Scientist: The target is the FAD assembly factor SdhE from Acetobacteraceae.

Target sequence: MPPVTIPDEAPGDAETLPPRQRRMLFRALHRGTKECDLMLGGFVRRNIADFSGPELAELERILEMPDVDLTDWLSGRRPVPEEARGPLLDRIISAAGEPGSGMPDEIR

Starting antibody Fv: VH: EVKLVESGGGLVQPGGSRKLSCAASGFKVFQYKMAWVRQAPGKGPEWVAFIRAESTETYYADTVTGRFTISRENAKNTLYLEMSSLRSEDTAMYYCARARGSFKVGVYLDYWGQGTSVTVSS VL: DVVMTQTPLSLPVSLGDQASISCRSSQSLSDDDSEPVLHWYLQKPGQSPKLLIYKVSNRFSGVPDRFSGSGSGTDFTLKISRVEAEDLGVYFCSQSRGFRTTFGGGTKLEIK

The predicted pose of the binder on its target:
């Protein structure tokens, strides 16, 4: 099975992340389902280097959420409950729904 | 591969408005930081605006704040620069560019379009 | 804003010469936890700028190894070990700290 394609980064860019951000990226990329890894993990890989303190704090909360809930919210199968909403989660959901998001049609 | 093509330039009177477009191919505009950069004749480039990847967040140079708006249309894979209240000092070649890196460890512009010329003259 | 000053403004060379271009920033680019955020671009006649070197010393894809970058603090240098005709044009340095990016005024590399 070919690996999922994520835009190339210079090797040193990923290695320059602080330890906390490296751990968070690892957790986002290894959720255990292809849908969640692509939608959440892909978004986090592309953007974590620019996350603010508040965005990192929200990401920590998101990473503690159940995979089933995250996958359903990101795919649009269920609405996000109000208590789970936040600016970063809304942004991730919006990005997952964009035409040409990089998510192959055969996965949807 | 990666290609950026600007359009919409031309001659404009002071106080006028103009909307520039940048058609992109070979990558998805919404997944990258994107920039507008301008260059007056015989001068170095001047950064004008950024739009953040997968976000609505935008940033502007002090020289254009309140007059220029960067945006994108994801379905068309196109970046825009709306310019208003144009002045003679806005006369320049306008480039769109793709940004890499991060605001924390350094942003660099890995691909630039060919540019579109805007001339503000009375 | 961080002002970038390049010297010389014009650099006439013969093909095969070594060339050295200086870029100086008005503020140290190395005075916090961040790596220096200094980049180099080449604008050939009639073309848009193209990325040459990013983060002081990393050559962009397709850039020949005769190009090298170095420096720290306020002083940065681009060297070309053996100038070829395709290297002619205007070289710009730039810095970015946060979202604010500034460029030097350029150094024109031209044949004597």
């Amino acid at each position: 099975m070919p690996p999922v394609t994520i835009p190339d980064e210079a090797p040193g860019d990923a290695e320059t992340l602080p330890p906390r951000q490296r751990r968070m990226l690892f957790r986002a990329l290894h959720r255990g389902t292809k849908e969640c890894d692509l939608m959440l993990g892909g978004f986090v890989r592309r953007n974590i280097a620019d996350f603010s303190g508040p965005e990192l704090a929200e990401l920590e909360r998101i990473l503690e959420m159940p995979d089933v809930d995250l996958t359903d919210w990101l795919s649009g199968r269920r609405p996000v409950p109000e208590e789970a909403r936040g600016p970063l989660l809304d942004r991730i959901i919006s990005a997952a729904g964009e035409p040409g998001s990089g998510m192959p049609d055969e996965i949807r | 591969e990666v290609k950026l093509v600007e359009s919409g330039g031309g001659l404009v009177q002071p106080g006028g408005s103009r909307k520039l477009s940048c058609a992109a191919s070979g990558f998805k505009v919404f997944q990258y930081k994107m920039a507008w950069v301008r260059q007056a004749p015989g001068k170095g480039p001047e950064w004008v605006a950024f739009i953040r990847a997968e976000s609505t967040e935008t940033y502007y140079a002090d020289t254009v704040t309140g007059r220029f708006t960067i945006s994108r249309e994801n379905a068309k894979n196109t970046l825009y620069l709306e310019m208003s209240s144009l002045r003679s000092e806005d006369t320049a070649m306008y480039y769109c560019a793709r940004a890499r890196g991060s605001f924390k460890v350094g942003v660099y512009l890995d691909y630039w379009g060919q540019g579109t010329s805007v001339t503000v003259s009375s | 804003d961080v002002v970038m000053t390049q010297t010389p403004l014009s650099l006439p060379v013969s093909l095969g010469d070594q060339a050295s271009i200086s870029c100086r920033s008005s503020q140290s680019l190395s005075d916090d936890d961040s790596e220096p955020v200094l980049h180099w671009y080449l604008q050939k006649p009639g073309q848009s700028p193209k990325l040459l070197i990013y983060k002081v010393s990393n050559r962009f894809s397709g850039v020949p190894d005769r190009f090298s970058g170095s420096g720290s603090g306020t002083d940065f240098t681009l060297k070309i070990s053996r100038v070829e005709a395709e290297d002619l044009g205007v070289y710009f340095c730039s810095q970015s700290r946060g979202f604010r990016t500034t460029f030097g005024g350029g150094t024109k590399l031209e044949i004597k």

Colleague: All structures and binding effects here are computed, and only experiments could confirm them.

Scientist: Numbering each chain sequentially, the first step is heavy-chain K28Q+E54D+S102R. On the target, Lys28 grazes Gly100 and Ser102 meets Ala49. Glu54, in CDR-H2, touches Phe43 and Ala95, salt-bridges Arg46 and hydrogen-bonds to Asn47 and Arg91.

Colleague: Predicted binding is weaker. The pose shifts, Gln28 loses contact, and Arg102 reaches target Pro18. Asp54 pairs with target Arg91 instead of Arg46 and approaches the like-charged Glu55, so its shorter reach may be costly.

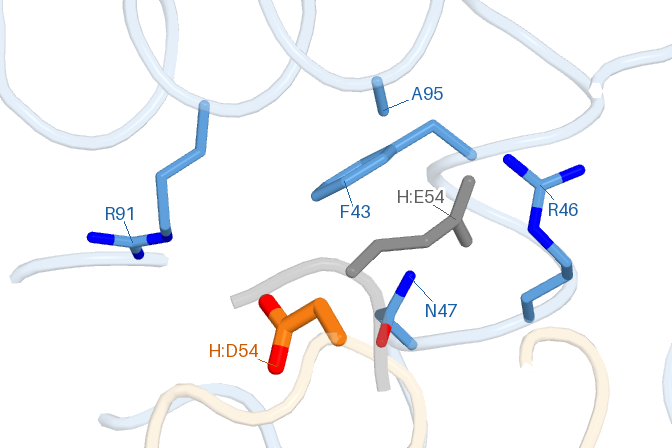
Heavy-chain E54D near target Arg46 and Arg91, with the old side chain gray, the new orange and target residues blue. These views use one predicted model apiece and draw its polar contacts as dashes; the text follows the consensus of the predictions, so the two can differ.

Scientist: What about heavy-chain Y32L+S102H? Tyr32 only brushes target Pro7, and Ser102 rests on target Ala49.

Colleague: The modelled interface deteriorates. Leu32 finds no partner. His102 hydrogen-bonds to target Asp13, but light-chain Lys55 loses its salt bridge there, and heavy-chain Lys104 its bond to target Phe51. The exchange seems unfavorable.

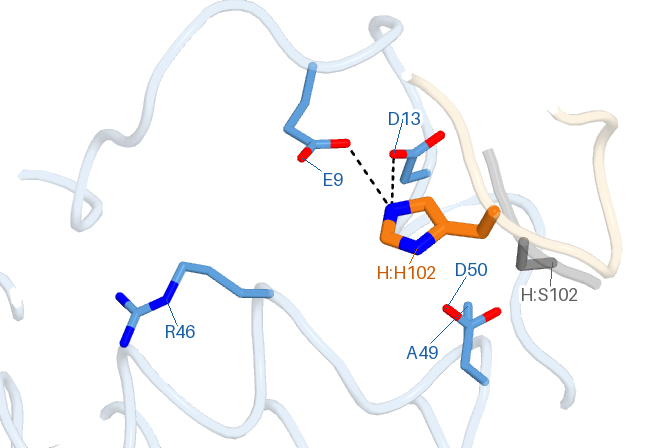
Heavy-chain S102H near target Asp13 and Ala49.

Scientist: Heavy-chain E54K+S102I changes the partners of target Arg46 and Ala49.

Colleague: That design is far less likely to bind, by the model, and has no reliable placement. Lysine between target Arg46 and Arg91 would plausibly be repelled, though Ile102 may contribute.

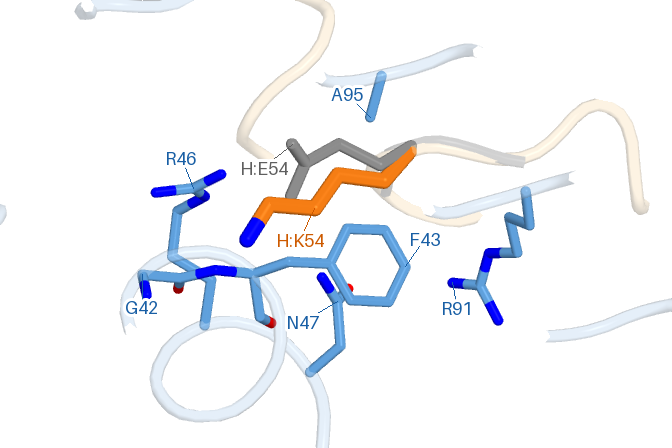
Heavy-chain E54K overlaid on the baseline pose, near target Arg46 and Arg91.

Scientist: And heavy-chain R52I+R100P? Arg52 salt-bridges target Glu55 and bonds to Asp50's backbone, while Arg100, in CDR-H3, bonds to the backbone of target Asp8.

Colleague: Predicted binding is much weaker, with no dependable pose. Neither replacement can donate those hydrogen bonds, and proline may also distort the loop.

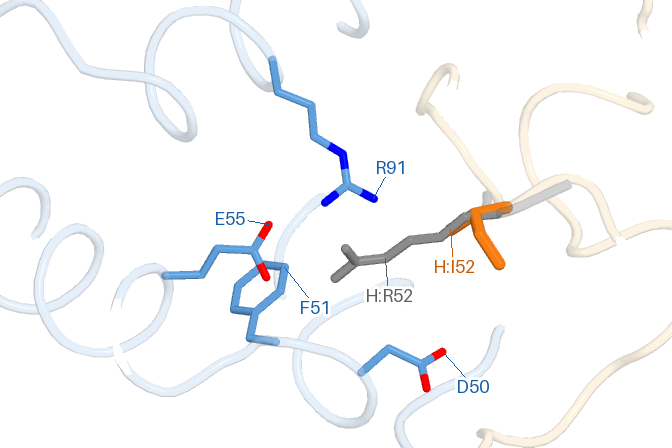
Heavy-chain R52I near target Asp50 and Glu55.

Scientist: Next is heavy-chain K28Y+S55E. Lys28 skims target Gly100, and Ser55 lies against target Arg91.

Colleague: The modelled interaction gets much weaker, and the placement is uncertain. Glutamate might seem to suit a nearby arginine, and no contacts are available to explain the result.

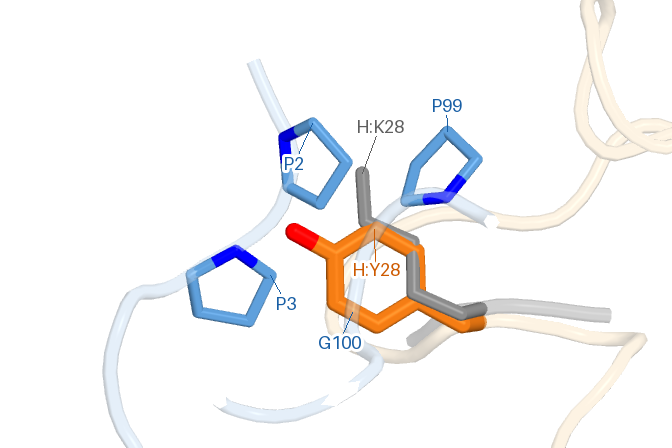
Heavy-chain K28Y near target Pro99 and Gly100.

Scientist: How does heavy-chain K28T+R100Y fare, replacing the light touch on target Gly100 and the bond to Asp8?

Colleague: The modelled interface deteriorates. Thr28 rests on target Gly100 and Tyr100 on target Asp13. Removing two positive charges may be unhelpful near this acidic stretch.

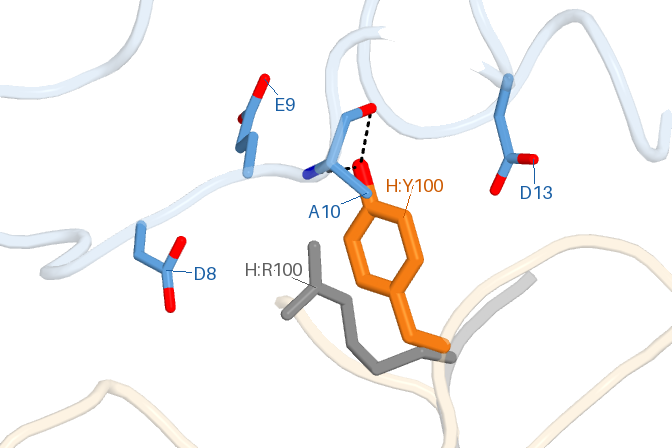
Heavy-chain R100Y near target Asp8 and Asp13.

Scientist: Now heavy-chain F103N with light-chain F99Y. Phe103 bonds through its backbone to target Asp50, while Phe99, in CDR-L3, has no lasting contact.

Colleague: Predicted binding is stronger, making this the baseline. Asn103 keeps that bond and adds one to Asp50's backbone, Tyr99 hydrogen-bonds to Asp50 too, and heavy-chain Lys104 gains target Ala49's backbone. Polar groups probably suit this aspartate better than bare rings, though the two mutations' shares are unknown.

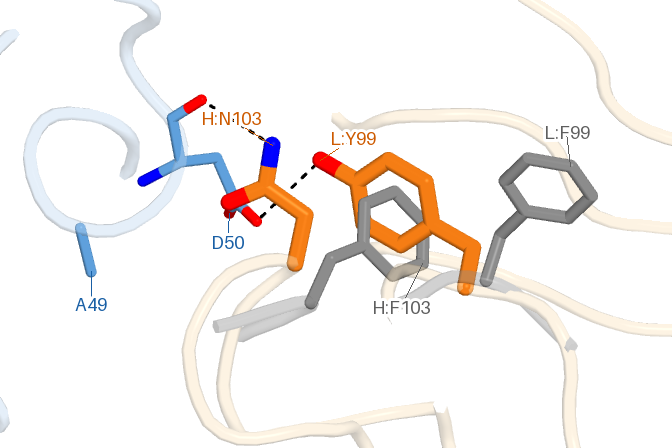
Heavy-chain F103N and light-chain F99Y near target Ala49 and Asp50.

Scientist: Then comes heavy-chain N103Q with light-chain F60P+S61G. Asn103 holds target Asp50; the two CDR-L2 residues have no steady partners.

Colleague: The modelled interaction gets weaker. In a shifted pose, Pro60 and Gly61 meet the target's N-terminal residues, but Gln103 keeps only its backbone bond, and heavy-chain Lys104 releases target Ala49. Glutamine may be too long here.

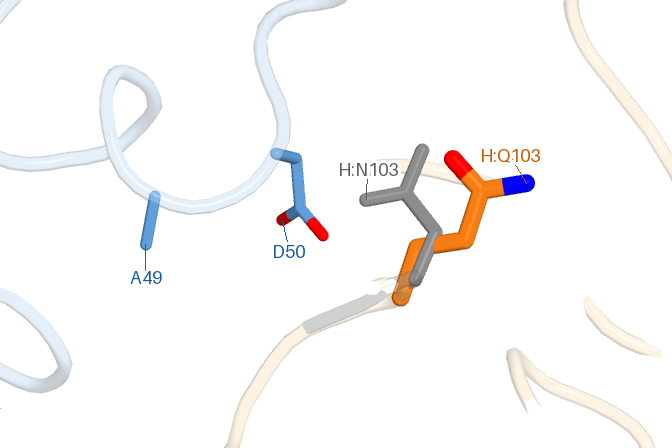
Heavy-chain N103Q near target Ala49 and Asp50.

Scientist: What of heavy-chain F30I+E54Y+N103H? Phe30 covers target Ala95 and Glu98, Glu54 pairs with Arg46, and Asn103 bonds to Asp50.

Colleague: Predicted binding is far weaker, and no trustworthy pose emerges. Losing Glu54's charge is a plausible cause, but three contact sites change together.

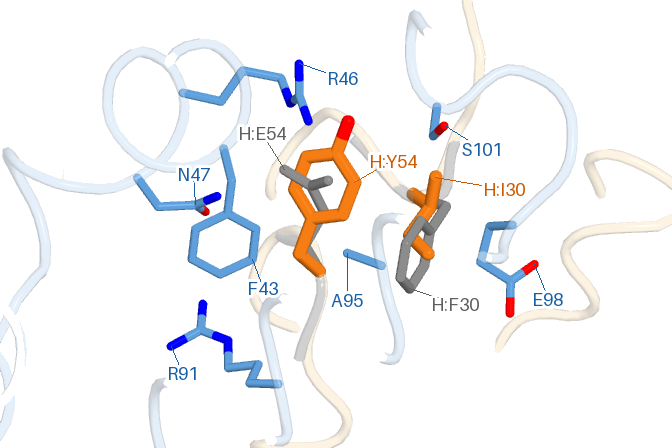
Heavy-chain E54Y+F30I overlaid on the baseline pose, near target Arg46, Ala95 and Glu98.

Scientist: Consider heavy-chain R52Y+R100Y. Arg52 engages target Asp50 and Glu55, and Arg100 now touches target Ala10.

Colleague: The modelled interface deteriorates sharply. Tyr52 merely leans on target Asp50, Tyr100 meets target Pro11, and light-chain Tyr99 loses Asp50. R100Y appeared in a milder setback earlier, suggesting that losing Arg52's salt bridge matters.

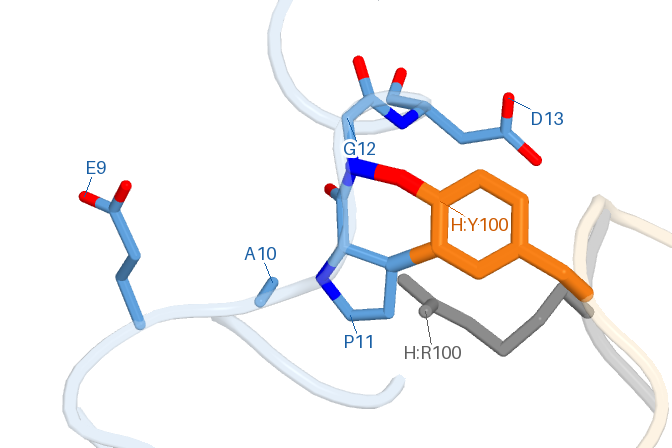
Heavy-chain R100Y near target Ala10 and Pro11.

Scientist: And heavy-chain Q31I+S55R with light-chain S61V? Gln31 touches target Arg46 and bonds to the backbone of Gly100 and Ser101. Ser55 grazes target Arg91, and Ser61 has no stable contact.

Colleague: By the model, this is much less likely to bind, with no settled pose. Isoleucine cannot make glutamine's hydrogen bonds, and Arg55 could crowd or repel target Arg91.

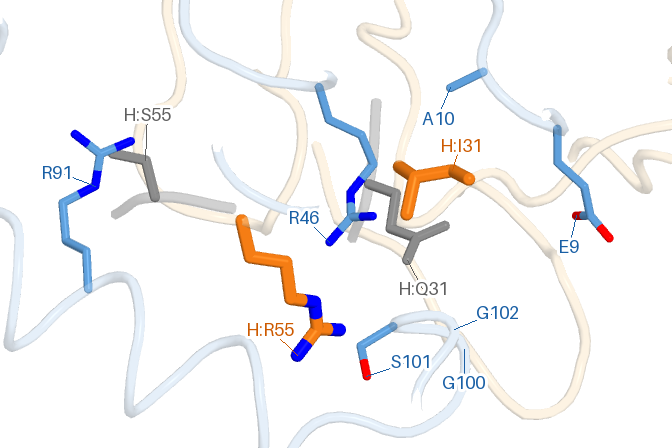
Heavy-chain Q31I+S55R near target Arg46, Arg91 and Ser101.

Scientist: Next, heavy-chain F30M+Y32H with light-chain Y54H. Phe30 sits on target Ala95 and Glu98, while Tyr32 and Tyr54 brush target Pro7 and Pro11, respectively.

Colleague: The modelled interface improves, and this becomes the baseline. Met30 extends its contact to target Gly100 and Ser101, His32 hydrogen-bonds to target Asp8, and His54 has no steady partner. Flexible methionine may follow this loop better than a ring, though no mutation is tested alone.

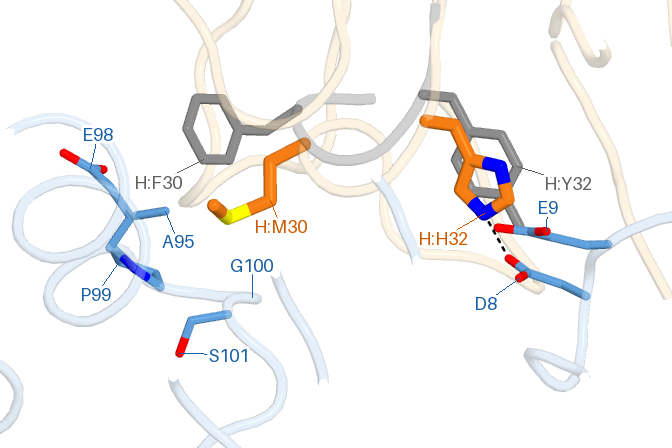
Heavy-chain F30M+Y32H near target Asp8, Glu98 and Ser101.

Scientist: What about heavy-chain K28I with light-chain D33E? Lys28 rests on target Gly100, and Asp33, in CDR-L1, has no consistent contact.

Colleague: The modelled interaction gets stronger, so both join the baseline. Ile28 meets target Ser101, and heavy-chain Asn74 regains packing against target Glu98. Glu33 stays unengaged. Isoleucine may fit this loop better, but the contacts explain little.

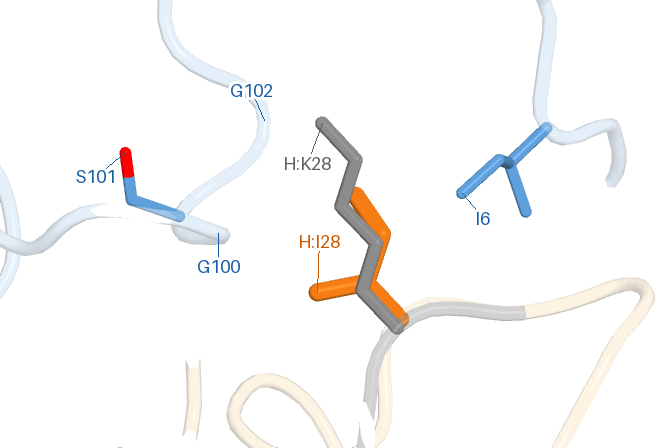
Heavy-chain K28I near target Gly100 and Ser101.

Scientist: And heavy-chain I28F+A53N? Ile28 touches target Ser101, and Ala53's backbone bonds to target Arg91.

Colleague: Predicted binding is weaker. The pose moves: Phe28 meets target Pro99 and Gly100, Asn53 trades Arg91 for Arg46 and Asn47, and heavy-chain Met30 loses target Gly100 and Ser101. The added bulk may displace the loops.

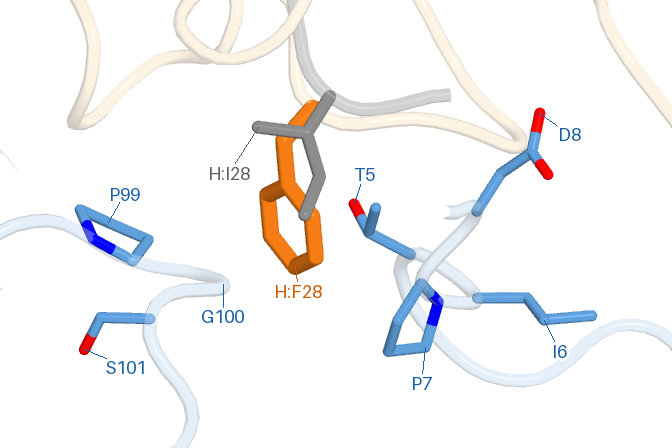
Heavy-chain I28F near target Pro99, Gly100 and Ser101.

Scientist: Which design comes out best?

Colleague: The one with heavy-chain K28I+F30M+Y32H+F103N and light-chain D33E+Y54H+F99Y. Its predicted binding is far stronger than the start's, with a confidently modelled interface.

Final sequence: VH: EVKLVESGGGLVQPGGSRKLSCAASGFIVMQHKMAWVRQAPGKGPEWVAFIRAESTETYYADTVTGRFTISRENAKNTLYLEMSSLRSEDTAMYYCARARGSNKVGVYLDYWGQGTSVTVSS VL: DVVMTQTPLSLPVSLGDQASISCRSSQSLSDDESEPVLHWYLQKPGQSPKLLIHKVSNRFSGVPDRFSGSGSGTDFTLKISRVEAEDLGVYFCSQSRGYRTTFGGGTKLEIK

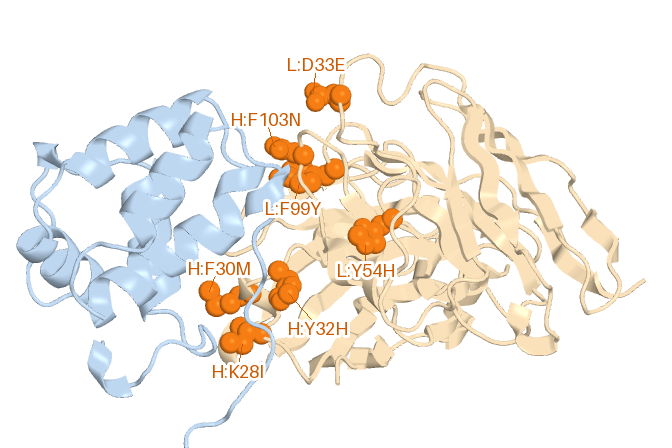
The final complex, with the target pale blue, the binder pale orange and mutated side chains as orange spheres.

Scientist: So what does this target want from a binder?

Colleague: The predictions favor polar partners around target Asp50: heavy-chain Lys33 and Asn103, and light-chain Tyr99, with heavy-chain Lys104 bonding to the neighboring backbone. They also favor complementary charges, with heavy-chain Glu54 facing target Arg46, Arg52 facing Glu55, and Arg100 near Asp13. Along the target's stretch from Ala95 to Ser101, they prefer nonaromatic hydrophobic side chains at heavy-chain 28 and 30, beside the hydrogen-bonding Gln31.

They discourage shortening Glu54, removing those charges, or enlarging heavy-chain Ala53, Ser55 and Ser102. Because every step combines mutations, each single-position preference remains an inference.